The target is a LuxR family regulatory protein from Thermoflexibacter ruber, or possibly one domain of it.

Target sequence: MLNPANPLTKTEQRIFEVIGSGIISNKAIGNRLSISQHTVKNHKENIKQKLKLTTCQELLELAVQSKQFSPEEKTEE

Starting antibody Fv, numbered sequentially along each chain: VH: EVKLLESGPGLVAPSESLSITCTISGFSLKDALVSWIRQPPGKGLEWLGVISSKGNTAFNSLFKSRLSITRDNSKSQVFLEMDSLQTDDTAMYYCAKAFLLPLFDYWGQGTSVTVSS VL: EIVMTQSPKFMSTSIGDRVNITCKATQNVSFILTWYQQKPGQSPQALIFLASNRYTGVPARFTGSGSGTDFTLTINNVKSEDLADYFCLQTRSPPATFGSGTKLEIK

Predicted complex (target, then binder):
């Protein structure tokens, strides 16, 4: 359930934003954020639990969709 | 408890501007997206635009030239401004909260705006 | 723009019935679809997010299913308080677009 009582942590938000730019492998995310790919895997599982997702593909699609509605990362044309 | 409350002018003359305030409680604007949505009488809902948790905005292209969305984090308020109103801008106007994504989980009660001479 | 078409537009049902409301998209919206209930004189309230997940406090008799372009909201064991308009929302691609709506009446 999406609610303020169980928000993404700062690190989880950073990972979610990186996934939204199309970077999905644990290794690539870890390199980008200077954390181990094991740590990335654990954070991705936590994000999926908080957002009620079952697959990494769902996580990818949701993160990409969120970027499309985020003016900071989005180009109008 | 998450709450949103819209406050607007009620009646606007054609060609004038609209200003609506959304006052929020139970969450920080820095942690959520807030969208504006309207519902013309007897018609479907229309998404107008969004302000992100970082304060950046995006608008539905149909309305983009007439819309401004701003916020005041210290007052917990989001503002919608729309220029050059016509009679077909008559609608119920809502603000709605999304946590991280534009999945609007909490809506305000809405404020009625009538555009008439 | 992705057009969301609901069916039926109107439905009259009896307490205890099962109701299916469908939402069809002109383009693939994957699973990124939300269902809302709007009771007369009230603002919309969220029922289902990401096609199939109930929001907190939503009775278990409401279920969502589907993906891609075809989605269904099912109301089992309809109760008198279910008198409302129901509509879907896609947020897969901007602009966010709402379904055409289904008015549910209770006999």

All structures and effects described here are computer predictions, and none has been measured in a laboratory.

## Step 1: Light-chain 92

The first replacement is light-chain Arg92Tyr in CDR-L3, where the arginine only grazes target Gln65, Gln68 and Phe69. The predicted effect is positive, and this design becomes the template, the best so far and the basis for further replacements. The tyrosine rests against target Gln65, probably offering a broader, steadier surface than the flexible arginine.

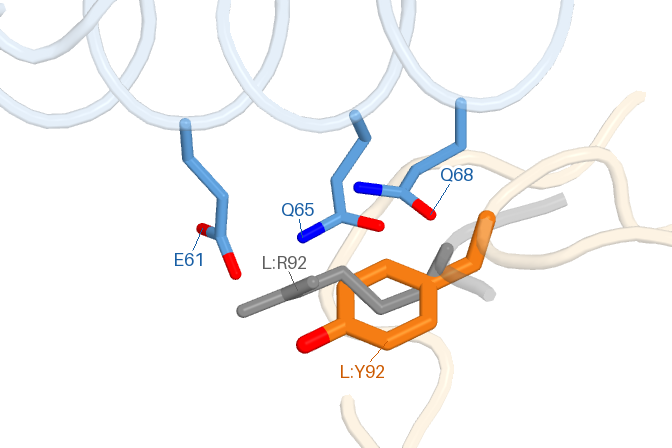
Light-chain Arg92Tyr beside target Glu61, Gln65 and Gln68, with the old side chain gray, the new one orange and target residues blue. Here and below, any dashes link polar atoms that lie close in one sampled model; the text counts only contacts that most of the models share.

## Step 2: Light-chain 91

Light-chain Thr91Asp changes a residue that lies against target Phe69. Predicted affinity decreases, so the template keeps threonine. Aspartate reaches the same ring, but shielding a negative charge from water against a nonpolar surface is likely to be costly.

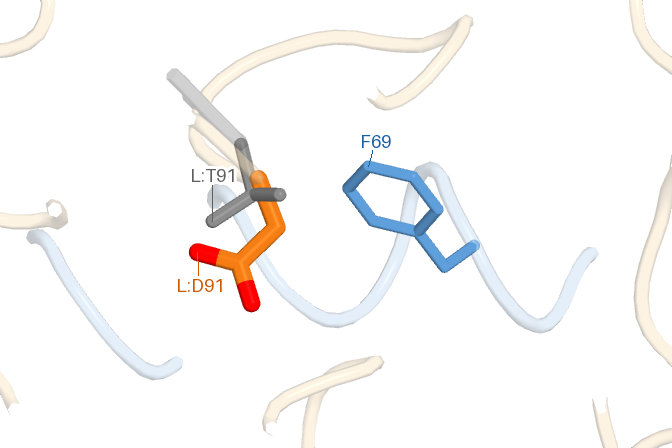
Light-chain Thr91Asp with target Phe69.

## Step 3: Heavy-chain 106, light-chain 30 and 93

Heavy-chain Tyr106Leu comes with light-chain Ser30Tyr and Ser93Phe. In the template, Tyr106 hydrogen-bonds to the backbone of target Leu2, Ser30 hydrogen-bonds to target Glu61, and Ser93 brushes target Phe69. The variant is predicted to bind much more weakly and is dropped. Both hydrogen bonds disappear, which may outweigh the new phenylalanine's contact with target Gln68, though no single replacement can be blamed.

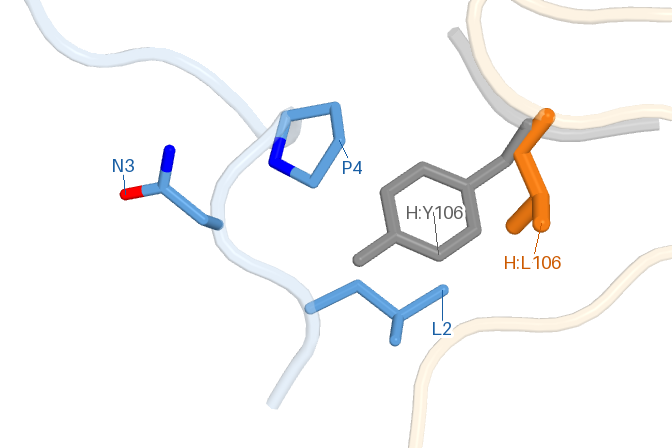
Heavy-chain Tyr106Leu near target Leu2, Asn3 and Pro4.

## Step 4: Heavy-chain 58, 100 and 101

The heavy chain receives Ala58Leu in CDR-H2, plus Leu100Ile and Leu101Phe in CDR-H3. Beforehand, Ala58 touches target Pro71, Leu100 lies among target Leu8, Phe16 and Leu51, and Leu101 meets target Ser66. The combination is expected to enhance affinity, and all three enter the template.

Leu58 stays on target Pro71, Ile100 trades target Leu51 for Gln13, and Phe101 adds target Leu51 and Leu62. Fuller coverage of this hydrophobic patch is a plausible reason, but the individual contributions cannot be separated.

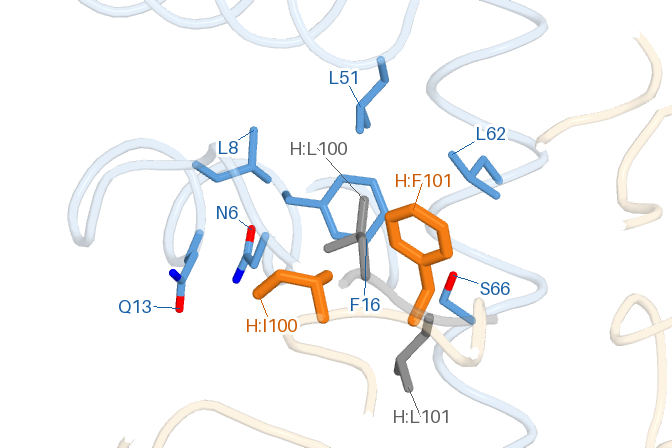
Heavy-chain Leu100Ile and Leu101Phe among target Leu8, Gln13, Phe16, Leu51, Leu62 and Ser66.

## Step 5: Heavy-chain 56 and 100, light-chain 32

Heavy-chain Asn56Asp and Ile100Leu accompany light-chain Ile32Leu. The asparagine contacts target Pro71, Ile100 contacts target Leu8, Gln13 and Phe16, and Ile32 spans target Leu62 and Gln65. Predicted affinity decreases sharply, and the template stands.

The aspartate sits near target Glu73, where like charges probably repel, and light-chain Leu32 loses target Leu62. Heavy-chain Leu100 returns to its earlier partners, target Leu8, Phe16 and Leu51. Any of these shifts could contribute.

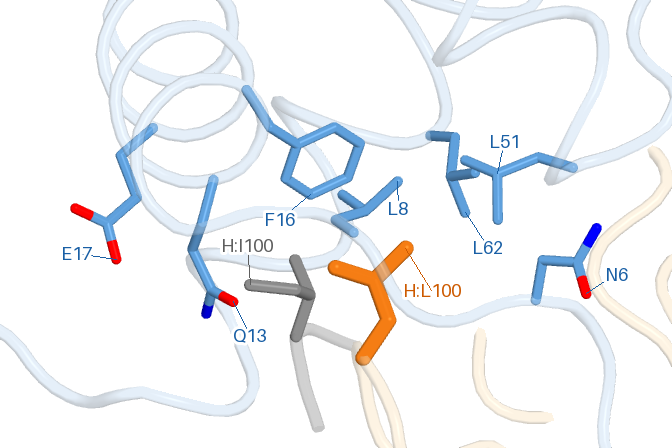
Heavy-chain Ile100Leu with target Leu8, Gln13, Phe16 and Leu51.

## Step 6: Heavy-chain 101

Heavy-chain Phe101Ile exchanges the ring lying on target Leu51, Leu62 and Ser66 for a smaller, branched side chain. This design is predicted to bind more tightly and becomes the template. Isoleucine keeps both target leucines and reaches Phe16 in place of Ser66. Its partners are now all nonpolar, which suggests that shape matters more here than bulk.

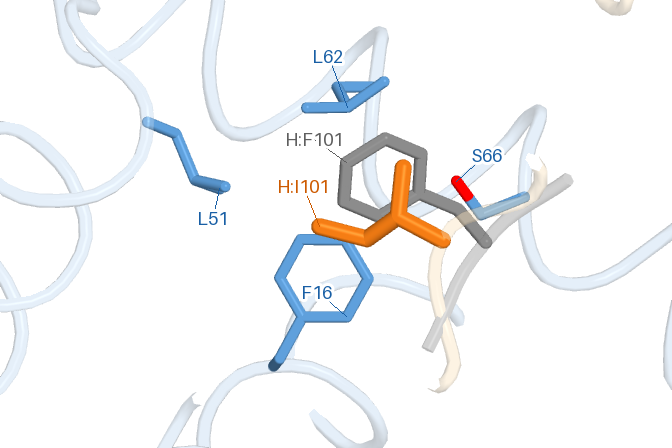
Heavy-chain Phe101Ile among target Phe16, Leu51, Leu62 and Ser66.

## Step 7: Heavy-chain 52 and 57, light-chain 56

This step joins heavy-chain Ser52Tyr and Thr57Ser with light-chain Thr56Gly. Ser52 rests on target Ser70, Thr57 skims target Pro71, and Thr56 meets target Asn3. The predicted effect is strongly negative, and none is kept.

The tyrosine gains contacts, including a hydrogen bond to the backbone of target Phe69. However, heavy-chain Trp47 loses that phenylalanine, heavy-chain Asn56 loses its hydrogen bond to target Pro71, and the glycine gives up target Asn3. The large ring may be making its contacts at its neighbours' expense.

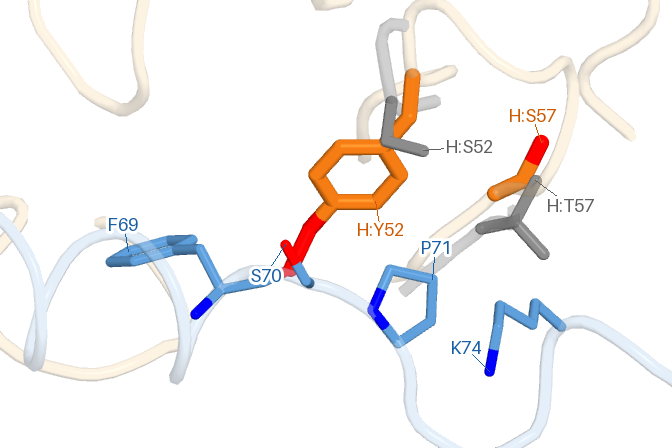
Heavy-chain Ser52Tyr and Thr57Ser beside target Phe69, Ser70 and Pro71.

## Step 8: Heavy-chain 103

Heavy-chain Leu103Lys alters a residue in only faint contact with target Ala5. The replacement is expected to hurt, so leucine stays. Lysine finds no stable partner, while light-chain Phe49 and Tyr55 lose target Lys52 and Leu2, respectively. The leucine may therefore work indirectly, by supporting nearby binder residues.

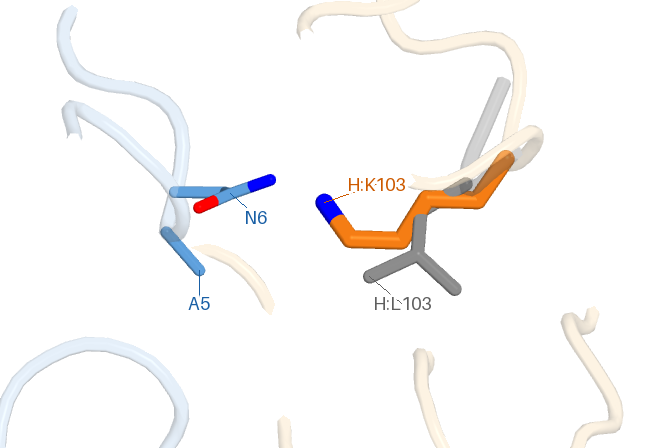
Heavy-chain Leu103Lys near target Ala5 and Asn6.

## Step 9: Light-chain 96

Light-chain Ala96Leu enlarges a side chain that sits against target Phe69. The variant is predicted to bind more weakly and is set aside. Leucine still touches the ring and heavy-chain Leu33 joins it, but heavy-chain Trp47 and light-chain Thr91 both lose it. The added volume probably shifts the ring out of a pocket that already fits.

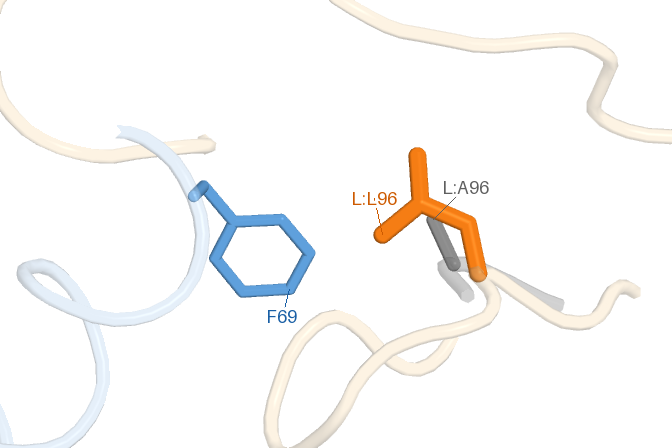
Light-chain Ala96Leu with target Phe69.

## Step 10: Heavy-chain 100, light-chain 50 and 96

Heavy-chain Ile100Ser is combined with light-chain Leu50Tyr and Ala96Pro. Ile100 covers target Gln13 and Phe16, Leu50 touches target Leu62, and Ala96 touches target Phe69. Together they are expected to reduce affinity greatly, and the template is unchanged.

The serine contacts only target Leu8. The tyrosine leaves target Leu62 for Lys52, Leu53 and a hydrogen bond to the Leu51 backbone. Proline retains target Phe69, but heavy-chain Trp47 again loses it. Poorer hydrophobic packing at several sites is the likely cost.

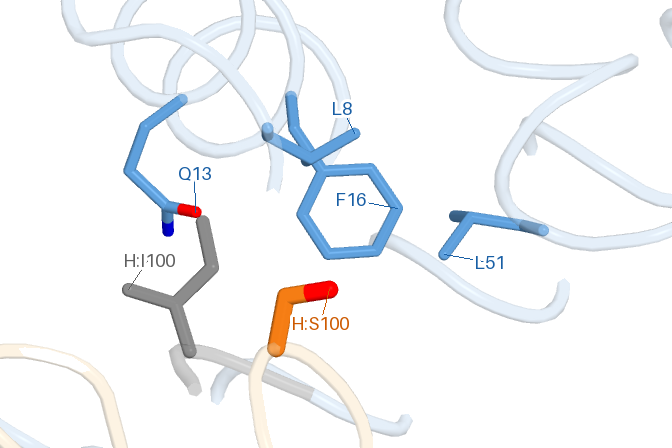
Heavy-chain Ile100Ser among target Leu8, Gln13, Phe16 and Leu51.

## Step 11: Heavy-chain 99, light-chain 50 and 92

Here heavy-chain Phe99Tyr joins light-chain Leu50Glu and Tyr92Arg. Phe99 lies on target Pro7, Leu50 on target Leu62, and Tyr92 on target Glu61 and Gln65. A large decrease in predicted affinity follows, and the set is discarded.

Tyr99 adds a hydrogen bond to the backbone of target Leu8, and Arg92 forms a salt bridge with target Glu61. Yet Glu50 hardly reaches target Leu62, and heavy-chain Ile101 loses target Phe16. The polar gains apparently cannot repay the lost packing, and undoing step 1 may add to the cost.

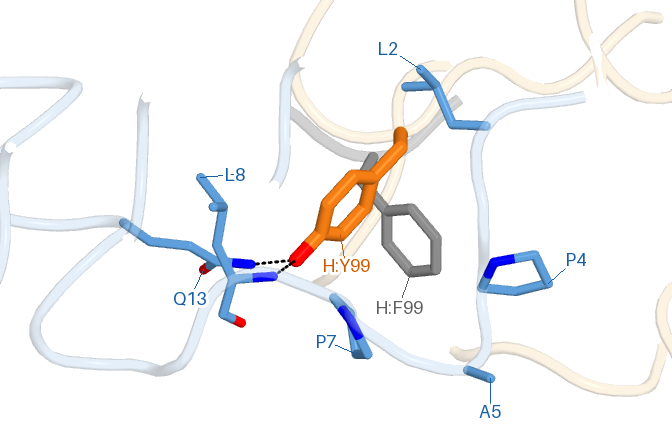
Heavy-chain Phe99Tyr near target Pro7, Leu8 and Gln13.

## Step 12: Heavy-chain 102, light-chain 92 and 96

The replacements are heavy-chain Pro102Ile with light-chain Tyr92His and Ala96Ser. Pro102 contacts target Ser66 and Phe69, Tyr92 contacts target Glu61 and Gln65, and Ala96 contacts target Phe69. They are expected to hurt considerably and are not carried forward.

Isoleucine and serine keep target Phe69, but the isoleucine loses target Ser66 and the histidine loses target Glu61. Heavy-chain Ile101 also leaves target Leu51. Removing the rigid proline may reshape CDR-H3, although this step does not isolate that effect.

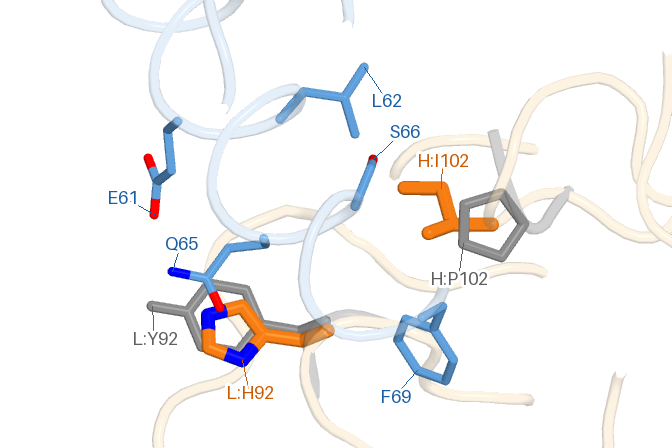
Light-chain Tyr92His and heavy-chain Pro102Ile with target Glu61, Gln65, Ser66 and Phe69.

## Step 13: Heavy-chain 106

Heavy-chain Tyr106Phe removes the hydroxyl from a ring that now rests on target Pro4. Predicted affinity is essentially unchanged, and the template retains tyrosine. Phenylalanine settles against target Asn3 instead, so the hydroxyl seems dispensable in this template.

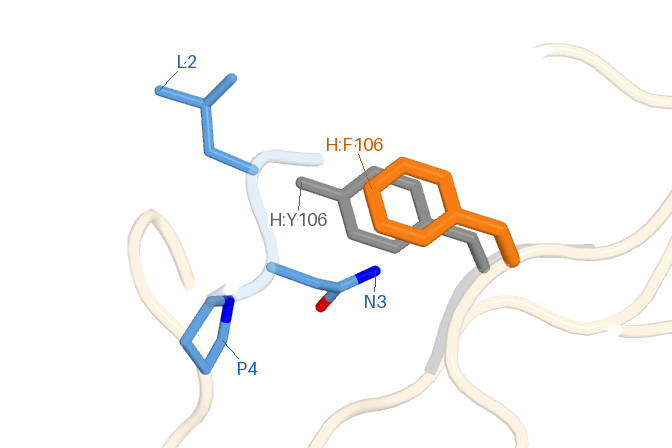
Heavy-chain Tyr106Phe beside target Leu2, Asn3 and Pro4.

## Step 14: Heavy-chain 59

Heavy-chain Phe59Asn changes a residue with no consistent target contact. The predicted effect is neutral, and phenylalanine stays. Asparagine only brushes Glu76 and Glu77 at the target's C-terminal end, probably too lightly to matter.

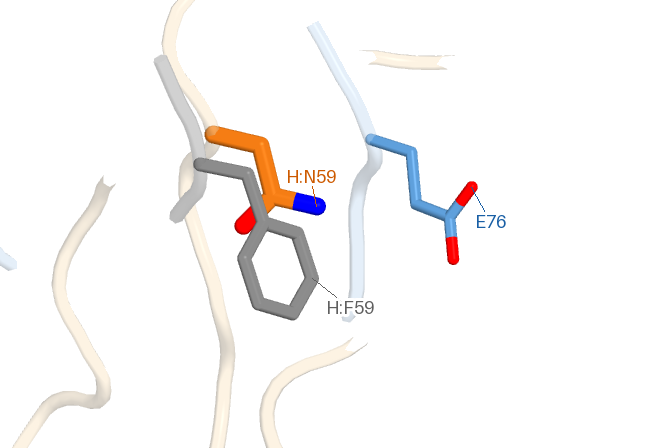
Heavy-chain Phe59Asn with target Glu76.

## Step 15: Light-chain 55

Light-chain Tyr55Phe alters a ring in contact with target Leu2 and Asn3. The variant is predicted to bind about as tightly as the template, which is retained. Phenylalanine lies on target Asn3 and Pro4, suggesting that this N-terminal stretch accepts either aromatic side chain.

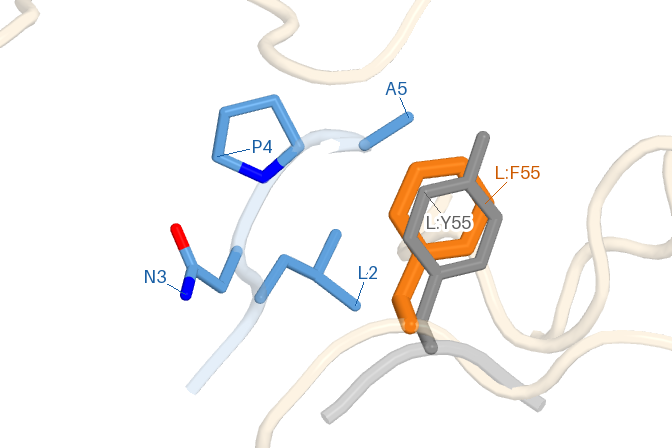
Light-chain Tyr55Phe near target Leu2, Asn3, Pro4 and Ala5.

## Step 16: Light-chain 93

Light-chain Ser93Ile replaces a serine at the fringe of target Gln65, Gln68 and Phe69. It is expected neither to help nor to hurt, and serine remains. Isoleucine also just grazes target Gln65 and Phe69, so its extra nonpolar surface presumably goes unused.

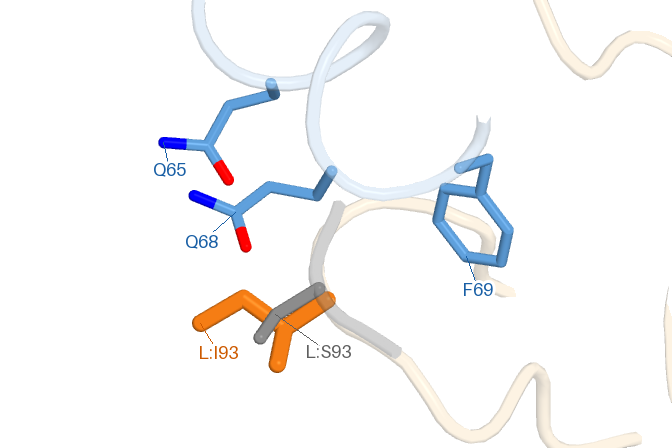
Light-chain Ser93Ile beside target Gln65, Gln68 and Phe69.

## Step 17: Heavy-chain 33, 54 and 103

The heavy chain takes Leu33Val, Lys54Pro and Leu103Asp. Leu33 lightly touches target Phe69 and Ser70, Lys54 has no stable target partner, and Leu103 skims target Ala5. Predicted affinity decreases, and all three are left behind.

None of the new residues holds a target contact. Heavy-chain Ile101 loses target Phe16, and light-chain Tyr55 loses target Leu2, as in step 8. This fits a supporting role for heavy-chain Leu103, though the other replacements may share responsibility.

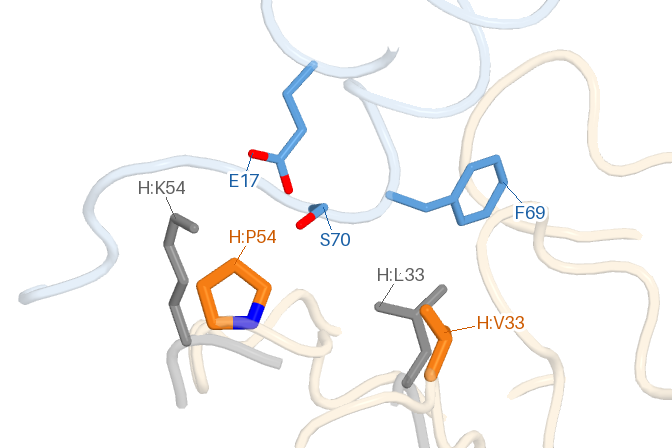
Heavy-chain Leu33Val and Lys54Pro with target Glu17, Phe69 and Ser70.

## Step 18: Heavy-chain 57

Heavy-chain Thr57Asp introduces a negative charge where threonine makes slight contact with target Pro71. Predicted affinity stays about level, and the template keeps threonine. Aspartate forms a salt bridge with target Lys74. The contacts do not explain the lack of gain, though water may screen an ion pair at the interface edge.

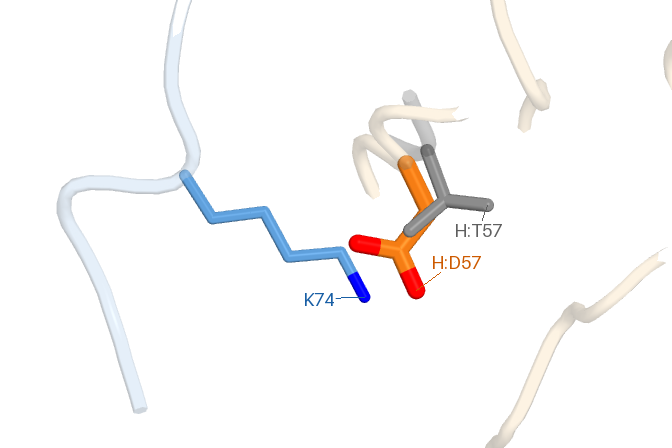
Heavy-chain Thr57Asp with target Lys74.

## The final design and what the target favors

The best design is the template from step 6, carrying light-chain Arg92Tyr and heavy-chain Ala58Leu, Leu100Ile and Leu101Ile. It is predicted to bind much more tightly than the starting antibody, and its interface is modelled with confidence.

Final sequence: VH: EVKLLESGPGLVAPSESLSITCTISGFSLKDALVSWIRQPPGKGLEWLGVISSKGNTLFNSLFKSRLSITRDNSKSQVFLEMDSLQTDDTAMYYCAKAFIIPLFDYWGQGTSVTVSS VL: EIVMTQSPKFMSTSIGDRVNITCKATQNVSFILTWYQQKPGQSPQALIFLASNRYTGVPARFTGSGSGTDFTLTINNVKSEDLADYFCLQTYSPPATFGSGTKLEIK

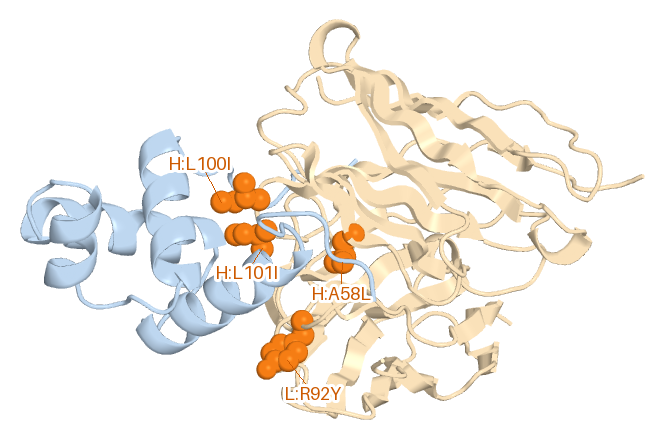
The whole final complex, with the target pale blue, the binder pale orange and side chains that differ from the start as orange spheres.

The predictions favor well-fitted nonpolar side chains over target Phe16, Leu51 and Leu62. Heavy-chain Ile100 and Ile101 cover this patch with light-chain Phe31, Ile32 and Leu50. The clearest evidence is at heavy-chain 101, where isoleucine is preferred to phenylalanine. Polar residues at heavy-chain 100 or light-chain 50 look unfavorable, although they appear only alongside other replacements.

Target Phe69 is the other centre, enclosed by heavy-chain Trp47 and Pro102 and light-chain Thr91, Pro94 and Ala96. Here the predictions favor uncharged threonine at light-chain 91 and small alanine at 96. Nearby, they prefer tyrosine at light-chain 92 against target Glu61 and Gln65, and the best design keeps the hydrogen bond from light-chain Ser30 to target Glu61.

The edges are more tolerant. Tyrosine and phenylalanine serve about equally at heavy-chain 106 and light-chain 55, and the single replacements at heavy-chain 57 and 59 and light-chain 93 make little predicted difference. The predictions argue against charge at heavy-chain 103, against charge or extra bulk in the pocket for target Phe69 and, less certainly, against an acidic residue near target Glu73. In these models, a new hydrogen bond or salt bridge does not rescue a design that also loses established packing.